Mutations in a minibinder against ribosomal protein L7ae

The target is 50S ribosomal protein L7ae from Atribacterota.

Target sequence: MGLEELRTAKRVVGMRETQRAIERGRAKKVFVALDVDAPIREAIVALAREKNVPVEYVENARELGRVCGIEVRSSCAAIVEEQKG

Starting binder: PEPEEEERARQADEALFAIRLALEVARRGLERFAERGGHLSPRERRILMIALRTAALGRRIYHERFLNQ

Structure prediction before any mutation:
């Protein structure tokens, strides 16, 4: 559910890694911060929609980064294919 | 290096990446248009228009924040 789903899942963080995951068909769900400039947010959303990947918005980039285990803000992140192991 | 200058540089790079990404989505939409003899579904057309708008807005914000000194 929301950010807790992201915290416990296999994930990537940041625009470059999120973009790559979506384009390679590995992204199951994308999280995008609301407190970033619209083009930053909407570029990832446009890609996700093009590739039929669900998008969830989150309050702010600081919280998104924190959940992903990094000490900096991140505009987006993605849950990627489930890990077996 | 000043933290504020590092943040501005990061924001500038991120903005240009977003513009590039939006343009790539738009490029693919136009490619499909050409490949299909000048046709797109309503959904494909909406995605193309959103991508084009996103790139235009990104350029404007980049100009206002990073070039307008």
């Amino acid at each position: 559910m929301g950010l807790e789903e992201l915290r416990t899942a296999k994930r990537v963080v940041g625009m470059r890694e999120t973009q790559r995951a979506i384009e390679r068909g590995r992204a199951k769900k994308v999280f995008v911060a609301l407190d970033v400039d619209a083009p930053i947010r909407e570029a990832i959303v446009a890609l996700a929609r093009e590739k039929n990947v669900p998008v969830e918005y989150v309050e702010n980039a600081r919280e998104l980064g924190r959940v992903c285990g990094i000490e900096v803000r991140s505009s987006c992140a993605a849950i990627v294919e489930e890990q077996k192991g | 290096p000043e933290p504020e200058e590092e943040e501005r540089a990061r924001q500038a790079d991120e903005a240009l990446f977003a513009i590039r990404l939006a343009l790539e989505v738009a490029r693919r939409g136009l490619e499909r248009f050409a490949e299909r003899g000048g046709h797109l579904s309503p959904r494909e057309r909406r995605i193309l228009m959103i991508a084009l708008r996103t790139a235009a807005l990104g350029r404007r914000i980049y100009h206002e924040r990073f070039l307008n000194q």

All structures and binding outcomes here are computed predictions, and none is a measurement.

1. What does mutating Thr54 to Arg, in the starting binder's second helix, do? Prediction: a large loss. Thr54 rests against the target's Pro39, Glu42 and Ala43, whereas the mutant cannot be placed reliably on the target. A long side chain probably lacks room here.

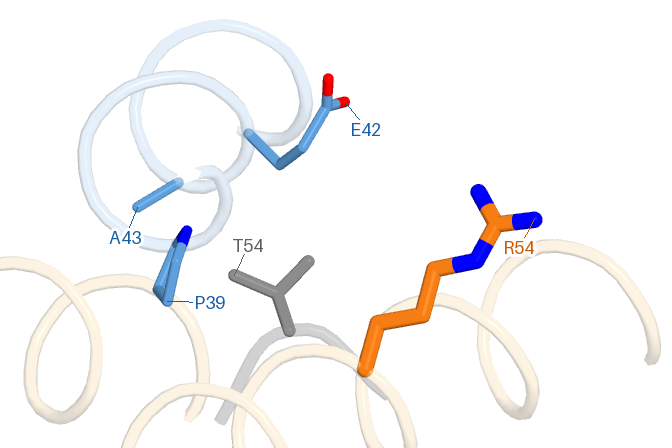
Thr54 to Arg, overlaid on the earlier pose, with the old side chain gray, the new orange, and target Pro39, Glu42 and Ala43 blue. Dashes in these pictures mark polar contacts in a single prediction; the discussion ignores those that don't recur across predictions.

2. How does Arg65 to Val, late in that helix, compare with the incumbent, the best design so far? Prediction: the effect is negative. Arginine forms a salt bridge with target Asp37, while the short, uncharged valine makes no lasting contact, which likely explains the loss.

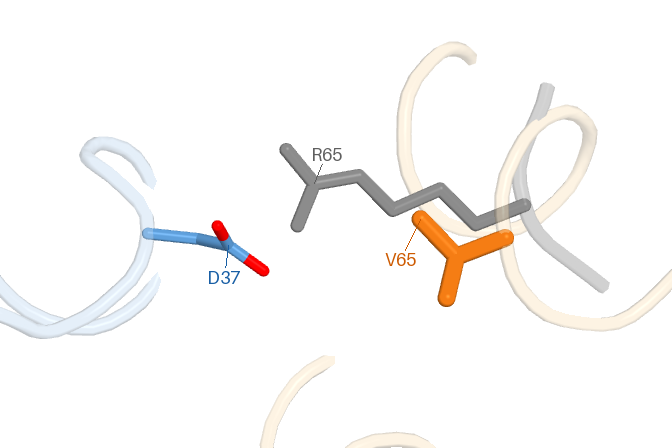
Arg65 to Val, with target Asp37.

3. What follows from Thr54 to Phe with Arg65 to His? Prediction: a large loss. Phe54 meets target Ala38 in place of Ala43, His65 forfeits the bridge to target Asp37, and binder Ile61 leaves target Pro39. Crowding and the missing charge pair may both contribute.

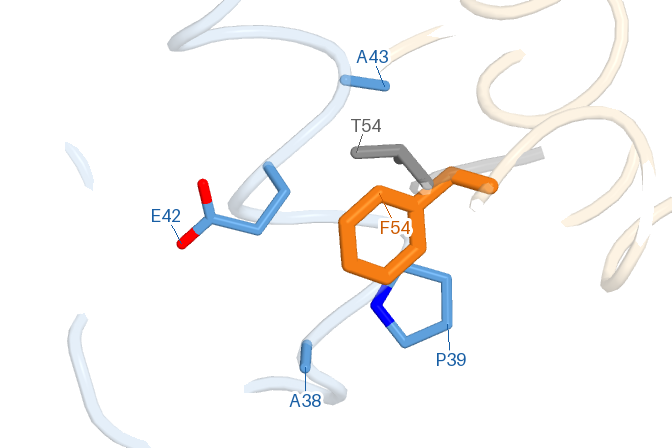
Thr54 to Phe, with target Ala38, Pro39, Glu42 and Ala43.

4. What if Arg43 to Glu reverses a charge early in the second helix? Prediction: a gain, and this design becomes the incumbent. Arginine hydrogen-bonds to the target's Asn52 and Arg49 backbone; glutamate instead forms a salt bridge with Arg49. An acid plausibly suits that positive neighbor better. Elsewhere, binder Asp13 gains a bridge to target Arg16.

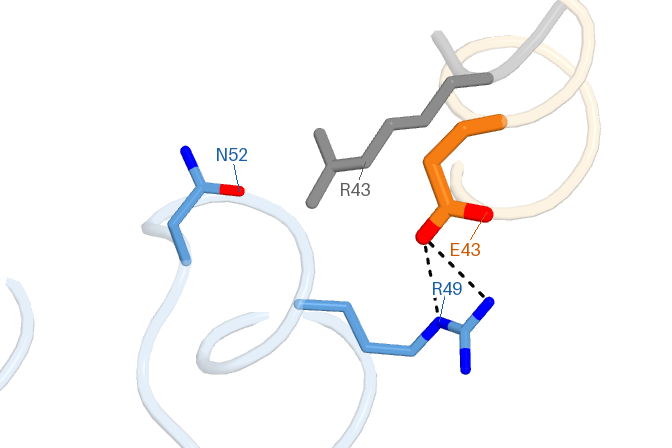
Arg43 to Glu, with target Arg49 and Asn52.

5. How do Glu7 to Met and Ala18 to Gly fare in the first helix? Prediction: their joint effect is negative. Met7 gives up a faint contact with target Arg73. Ala18 sits against target Ile40, whereas glycine only grazes target Met15 and Ala43. Removing the methyl group may loosen both packing and helix, though neither mutation is tested alone.

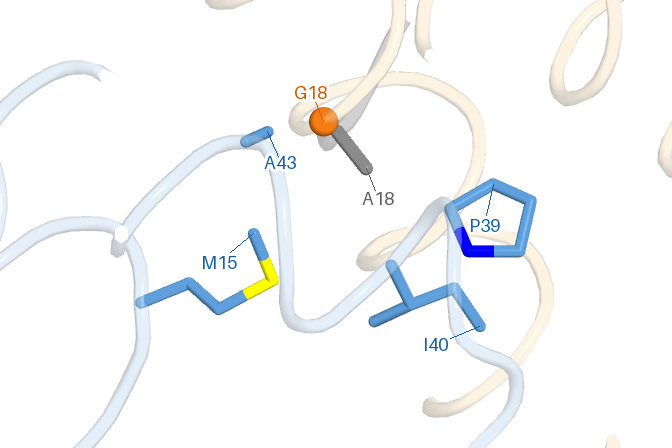
Ala18 to Gly, with target Met15, Pro39, Ile40 and Ala43.

6. What comes of Ile50 to Leu with Leu57 to Glu, in the second helix? Prediction: a positive effect, and both join the incumbent. Leu50 settles against target Glu42 and Ala46, which isoleucine only skims, while Glu57 touches target Pro39 more lightly than leucine does. Leu50's branching may fit better, but the credit belongs to the pair.

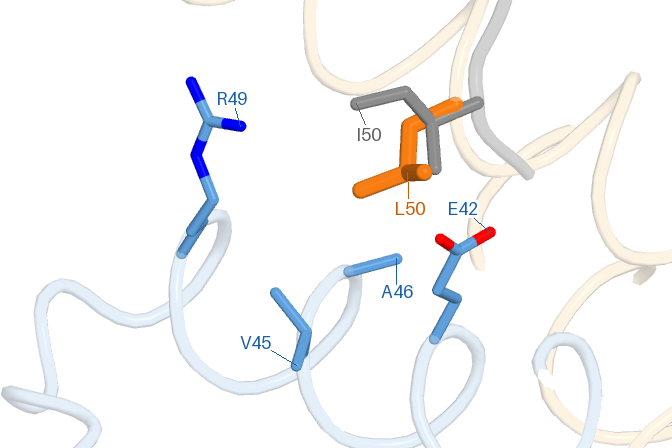
Ile50 to Leu, with target Glu42, Val45, Ala46 and Arg49.

7. What about Arg10 to Phe with Glu14 to Lys, in the first helix? Prediction: a loss. Phe10 makes fuller contact with target Arg73. Lys14 still lies against target Met15 and Ile40 but lacks glutamate's hydrogen bond to target Ser75, and binder Ala18 loses its packing. These costs may outweigh the added contact.

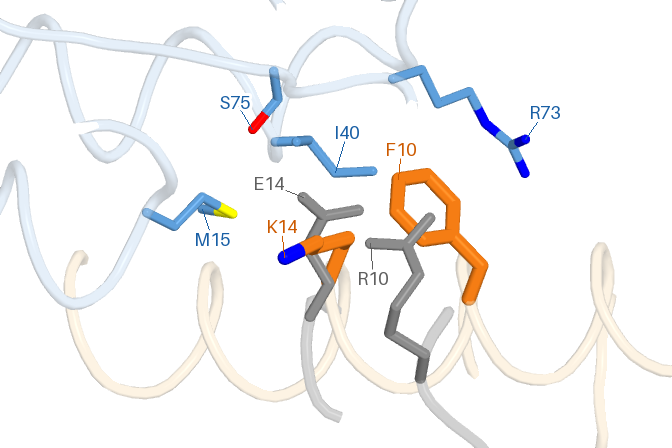
Glu14 to Lys and Arg10 to Phe, with target Met15, Ile40, Arg73 and Ser75.

8. What does Ala18 to Arg do alone? Prediction: the effect is strongly negative. Alanine tucks against target Ile40, but with arginine no dependable bound arrangement emerges. The space seems too tight for a long, charged side chain.

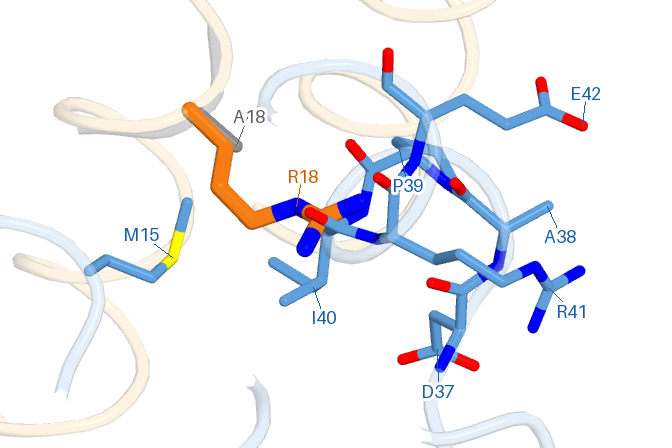
Ala18 to Arg, overlaid on the earlier pose, with target Met15 and Asp37 through Glu42.

9. How does Leu50 to Tyr compare? Prediction: a loss, so leucine stays. The ring keeps contact with target Glu42 and Ala46 and adds Val45, but the bridges from binder Glu43 to target Arg49 and binder Asp13 to target Arg16 disappear. Accommodating its bulk may disturb those pairs.

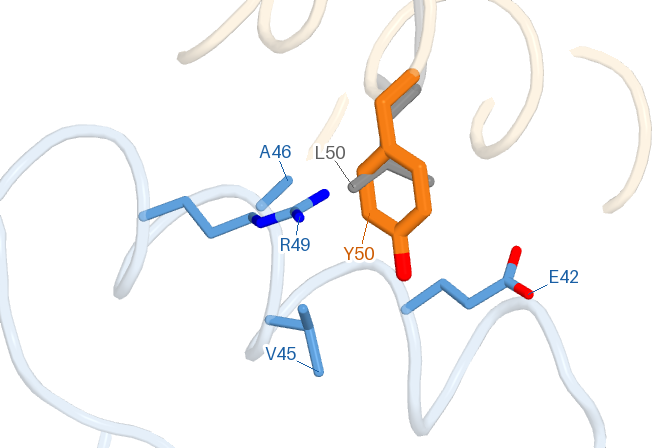
Leu50 to Tyr, with target Glu42, Val45, Ala46 and Arg49.

10. What happens when Asp13 to Glu lengthens a first-helix acid? Prediction: essentially no change, and the incumbent stands. Either acid pairs with target Arg16, suggesting that the extra reach matters little.

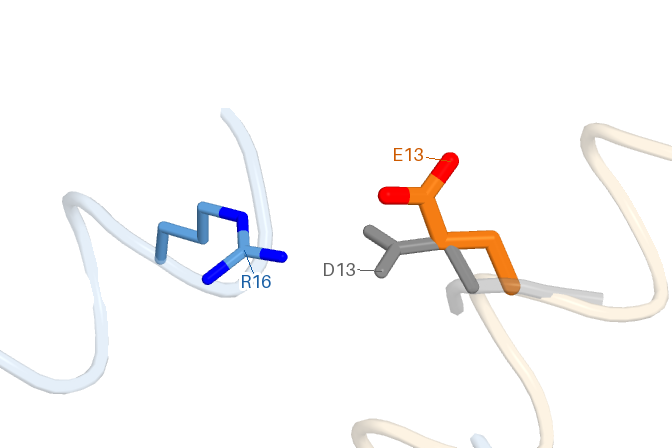
Asp13 to Glu, with target Arg16.

11. And Val25 to Ile, farther along that helix? Prediction: a neutral effect, so valine remains. Both side chains lie against target Ala46 and Leu47, so the extra carbon finds no new partner. Binder Leu21 also loses contact with target Ile44.

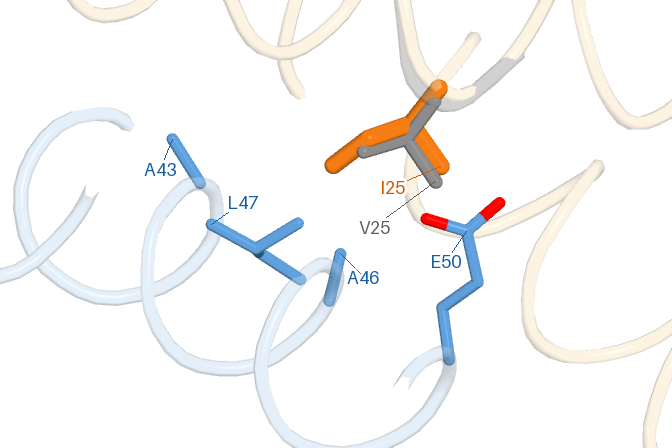
Val25 to Ile, with target Ala43, Ala46, Leu47 and Glu50.

12. What results from Phe17 to Tyr with Ala18 to Leu? Prediction: a large loss. Tyr17 adds a hydrogen bond to target Gln19, and Leu18 reaches target Ala43 as well as Ile40. However, binder Glu14 loses its hold on target Met15, Ile40 and Ser75. Leucine may wedge the helix away, although tyrosine could share the blame.

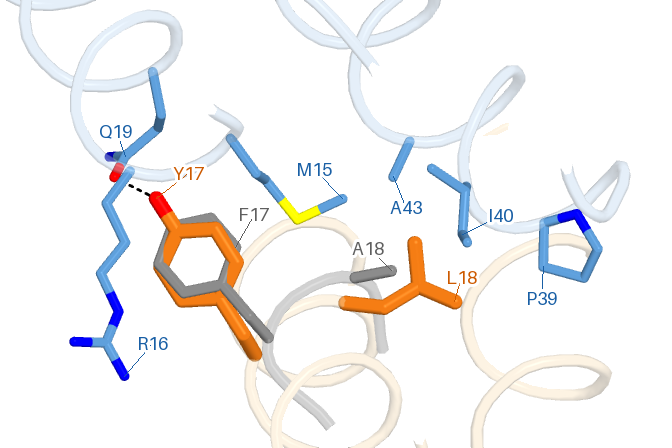
Phe17 to Tyr and Ala18 to Leu, with target Met15, Arg16, Gln19, Pro39, Ile40 and Ala43.

13. How does a design with Phe17 to Trp and Ile47 to Lys fare? Prediction: the effect is strongly negative. Trp17 keeps target Met15 and Arg16 but loses Gln19. On the second helix, Ile47 lies along target Arg49 and Glu50, whereas lysine merely brushes Arg49, and binder Glu43 loses its salt bridge. Poorer packing and charge repulsion are both plausible causes.

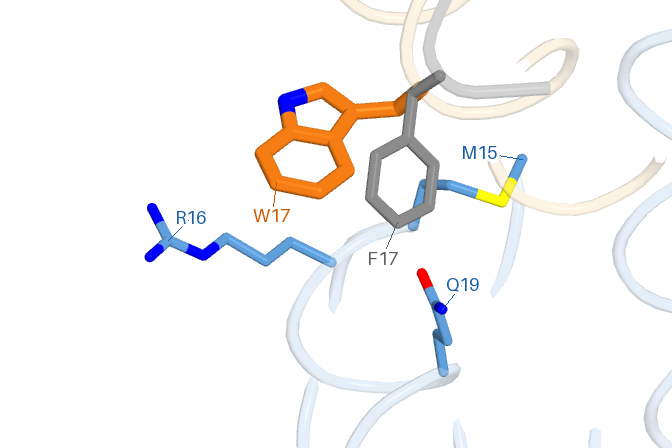
Phe17 to Trp, with target Met15, Arg16 and Gln19.

14. What does Pro42 to Glu do at the start of the binder's second helix? Prediction: little changes, and proline stays. Neither residue makes sustained contact with the target.

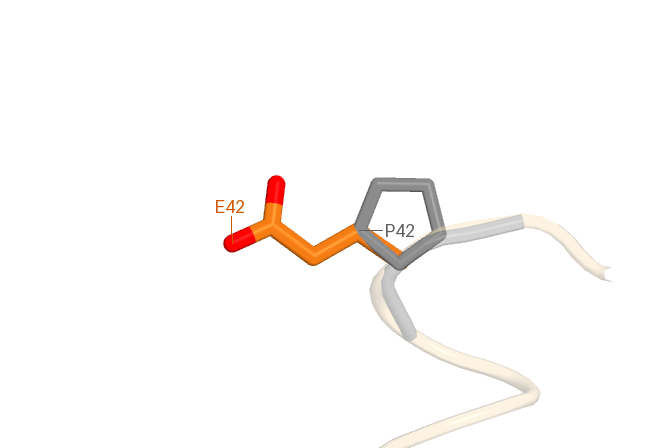
Pro42 to Glu, with no target residue near enough to draw.

15. What about Gly29 to Gln with Ala56 to Arg, one on each helix? Prediction: no appreciable change, so neither is kept. Gln29 hydrogen-bonds to target Glu50 where glycine has no stable contact, and position 56 stays unengaged. Binder Asp13 loses its bridge to target Arg16, perhaps offsetting the new bond.

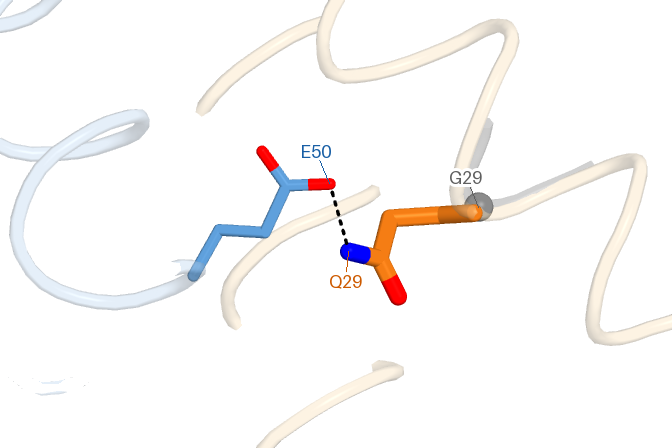
Gly29 to Gln, with target Glu50.

16. What follows from Ala15 to Met in the binder's first helix? Prediction: a gain, making this design the incumbent. Alanine hardly reaches target Ile40, while methionine lies across target Asp37, Pro39 and Ile40. Its flexible, nonpolar chain probably fills space left open by alanine.

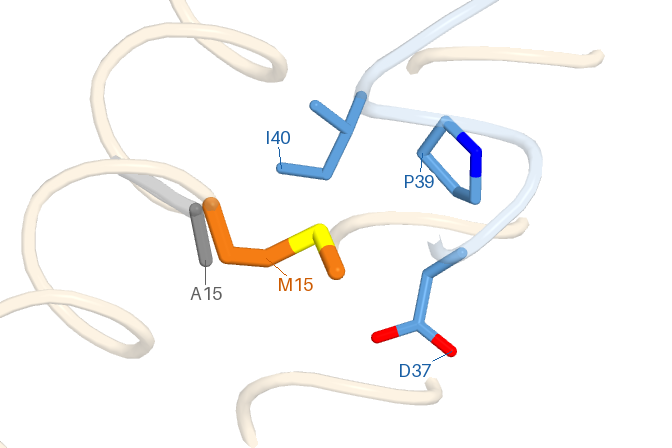
Ala15 to Met, with target Asp37, Pro39 and Ile40.

17. How do the binder mutations Pro42 to Glu and Arg45 to Glu act together? Prediction: the effect is neutral, and the incumbent stands. Neither second-helix position engages the target before or after, which likely explains why the added negative charge matters little.

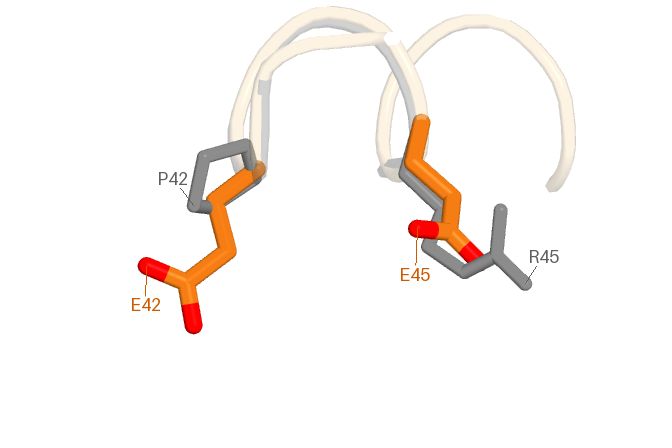
Pro42 to Glu and Arg45 to Glu, with no target residue near enough to draw.

18. What if Val25 to Ile accompanies Glu31 to Arg in the first helix? Prediction: about even, and neither is adopted. Ile25 keeps valine's partners, target Ala46 and Leu47, and position 31 remains off the interface. Binder Thr54 gains a hydrogen bond to target Glu42, while binder Leu21 again leaves target Ile44.

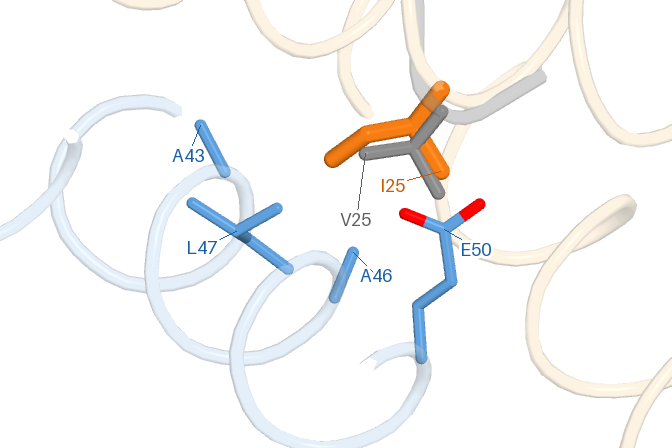
Val25 to Ile, with target Ala43, Ala46, Leu47 and Glu50.

The best overall is design 16, a large predicted gain over the start. It carries Ala15 to Met, Arg43 to Glu, Ile50 to Leu and Leu57 to Glu.

Final binder: PEPEEEERARQADEMLFAIRLALEVARRGLERFAERGGHLSPEERRILMLALRTAAEGRRIYHERFLNQ

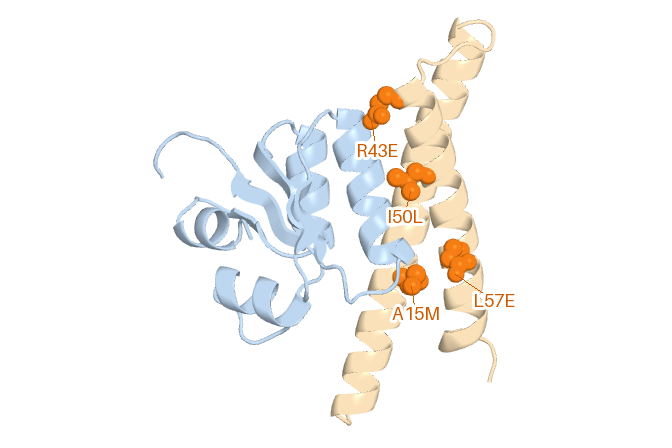
The final complex, with the target pale blue, the binder pale orange and side chains that differ from the start as orange spheres.

The predictions favor two helices with closely fitted, largely nonpolar side chains. On the first, binder Met15 and a small Ala18 cover target Ile40, Phe17 meets target Met15, Arg16 and Gln19, and Leu21 and Val25 share target Leu47. On the second, Ile47 lies along target Arg49 and Glu50, Leu50 meets target Glu42 and Ala46, and a compact Thr54 joins Glu57 and Ile61 against target Pro39.

Around this packing, they favor complementary polar groups: binder Glu43 for target Arg49, Arg65 for target Asp37, and Glu14 for target Ser75. Binder Arg28 and Arg32 also bridge to target Glu50, though neither is varied. The predictions disfavor bulk at binder positions 18 and 54, tyrosine at 50 and removing the charge at 65. Designs with Gly18, Lys14, Lys47 or a larger side chain at 17 also show predicted losses, but each carries another mutation. An added contact appears to help only when the rest of the interface stays in place.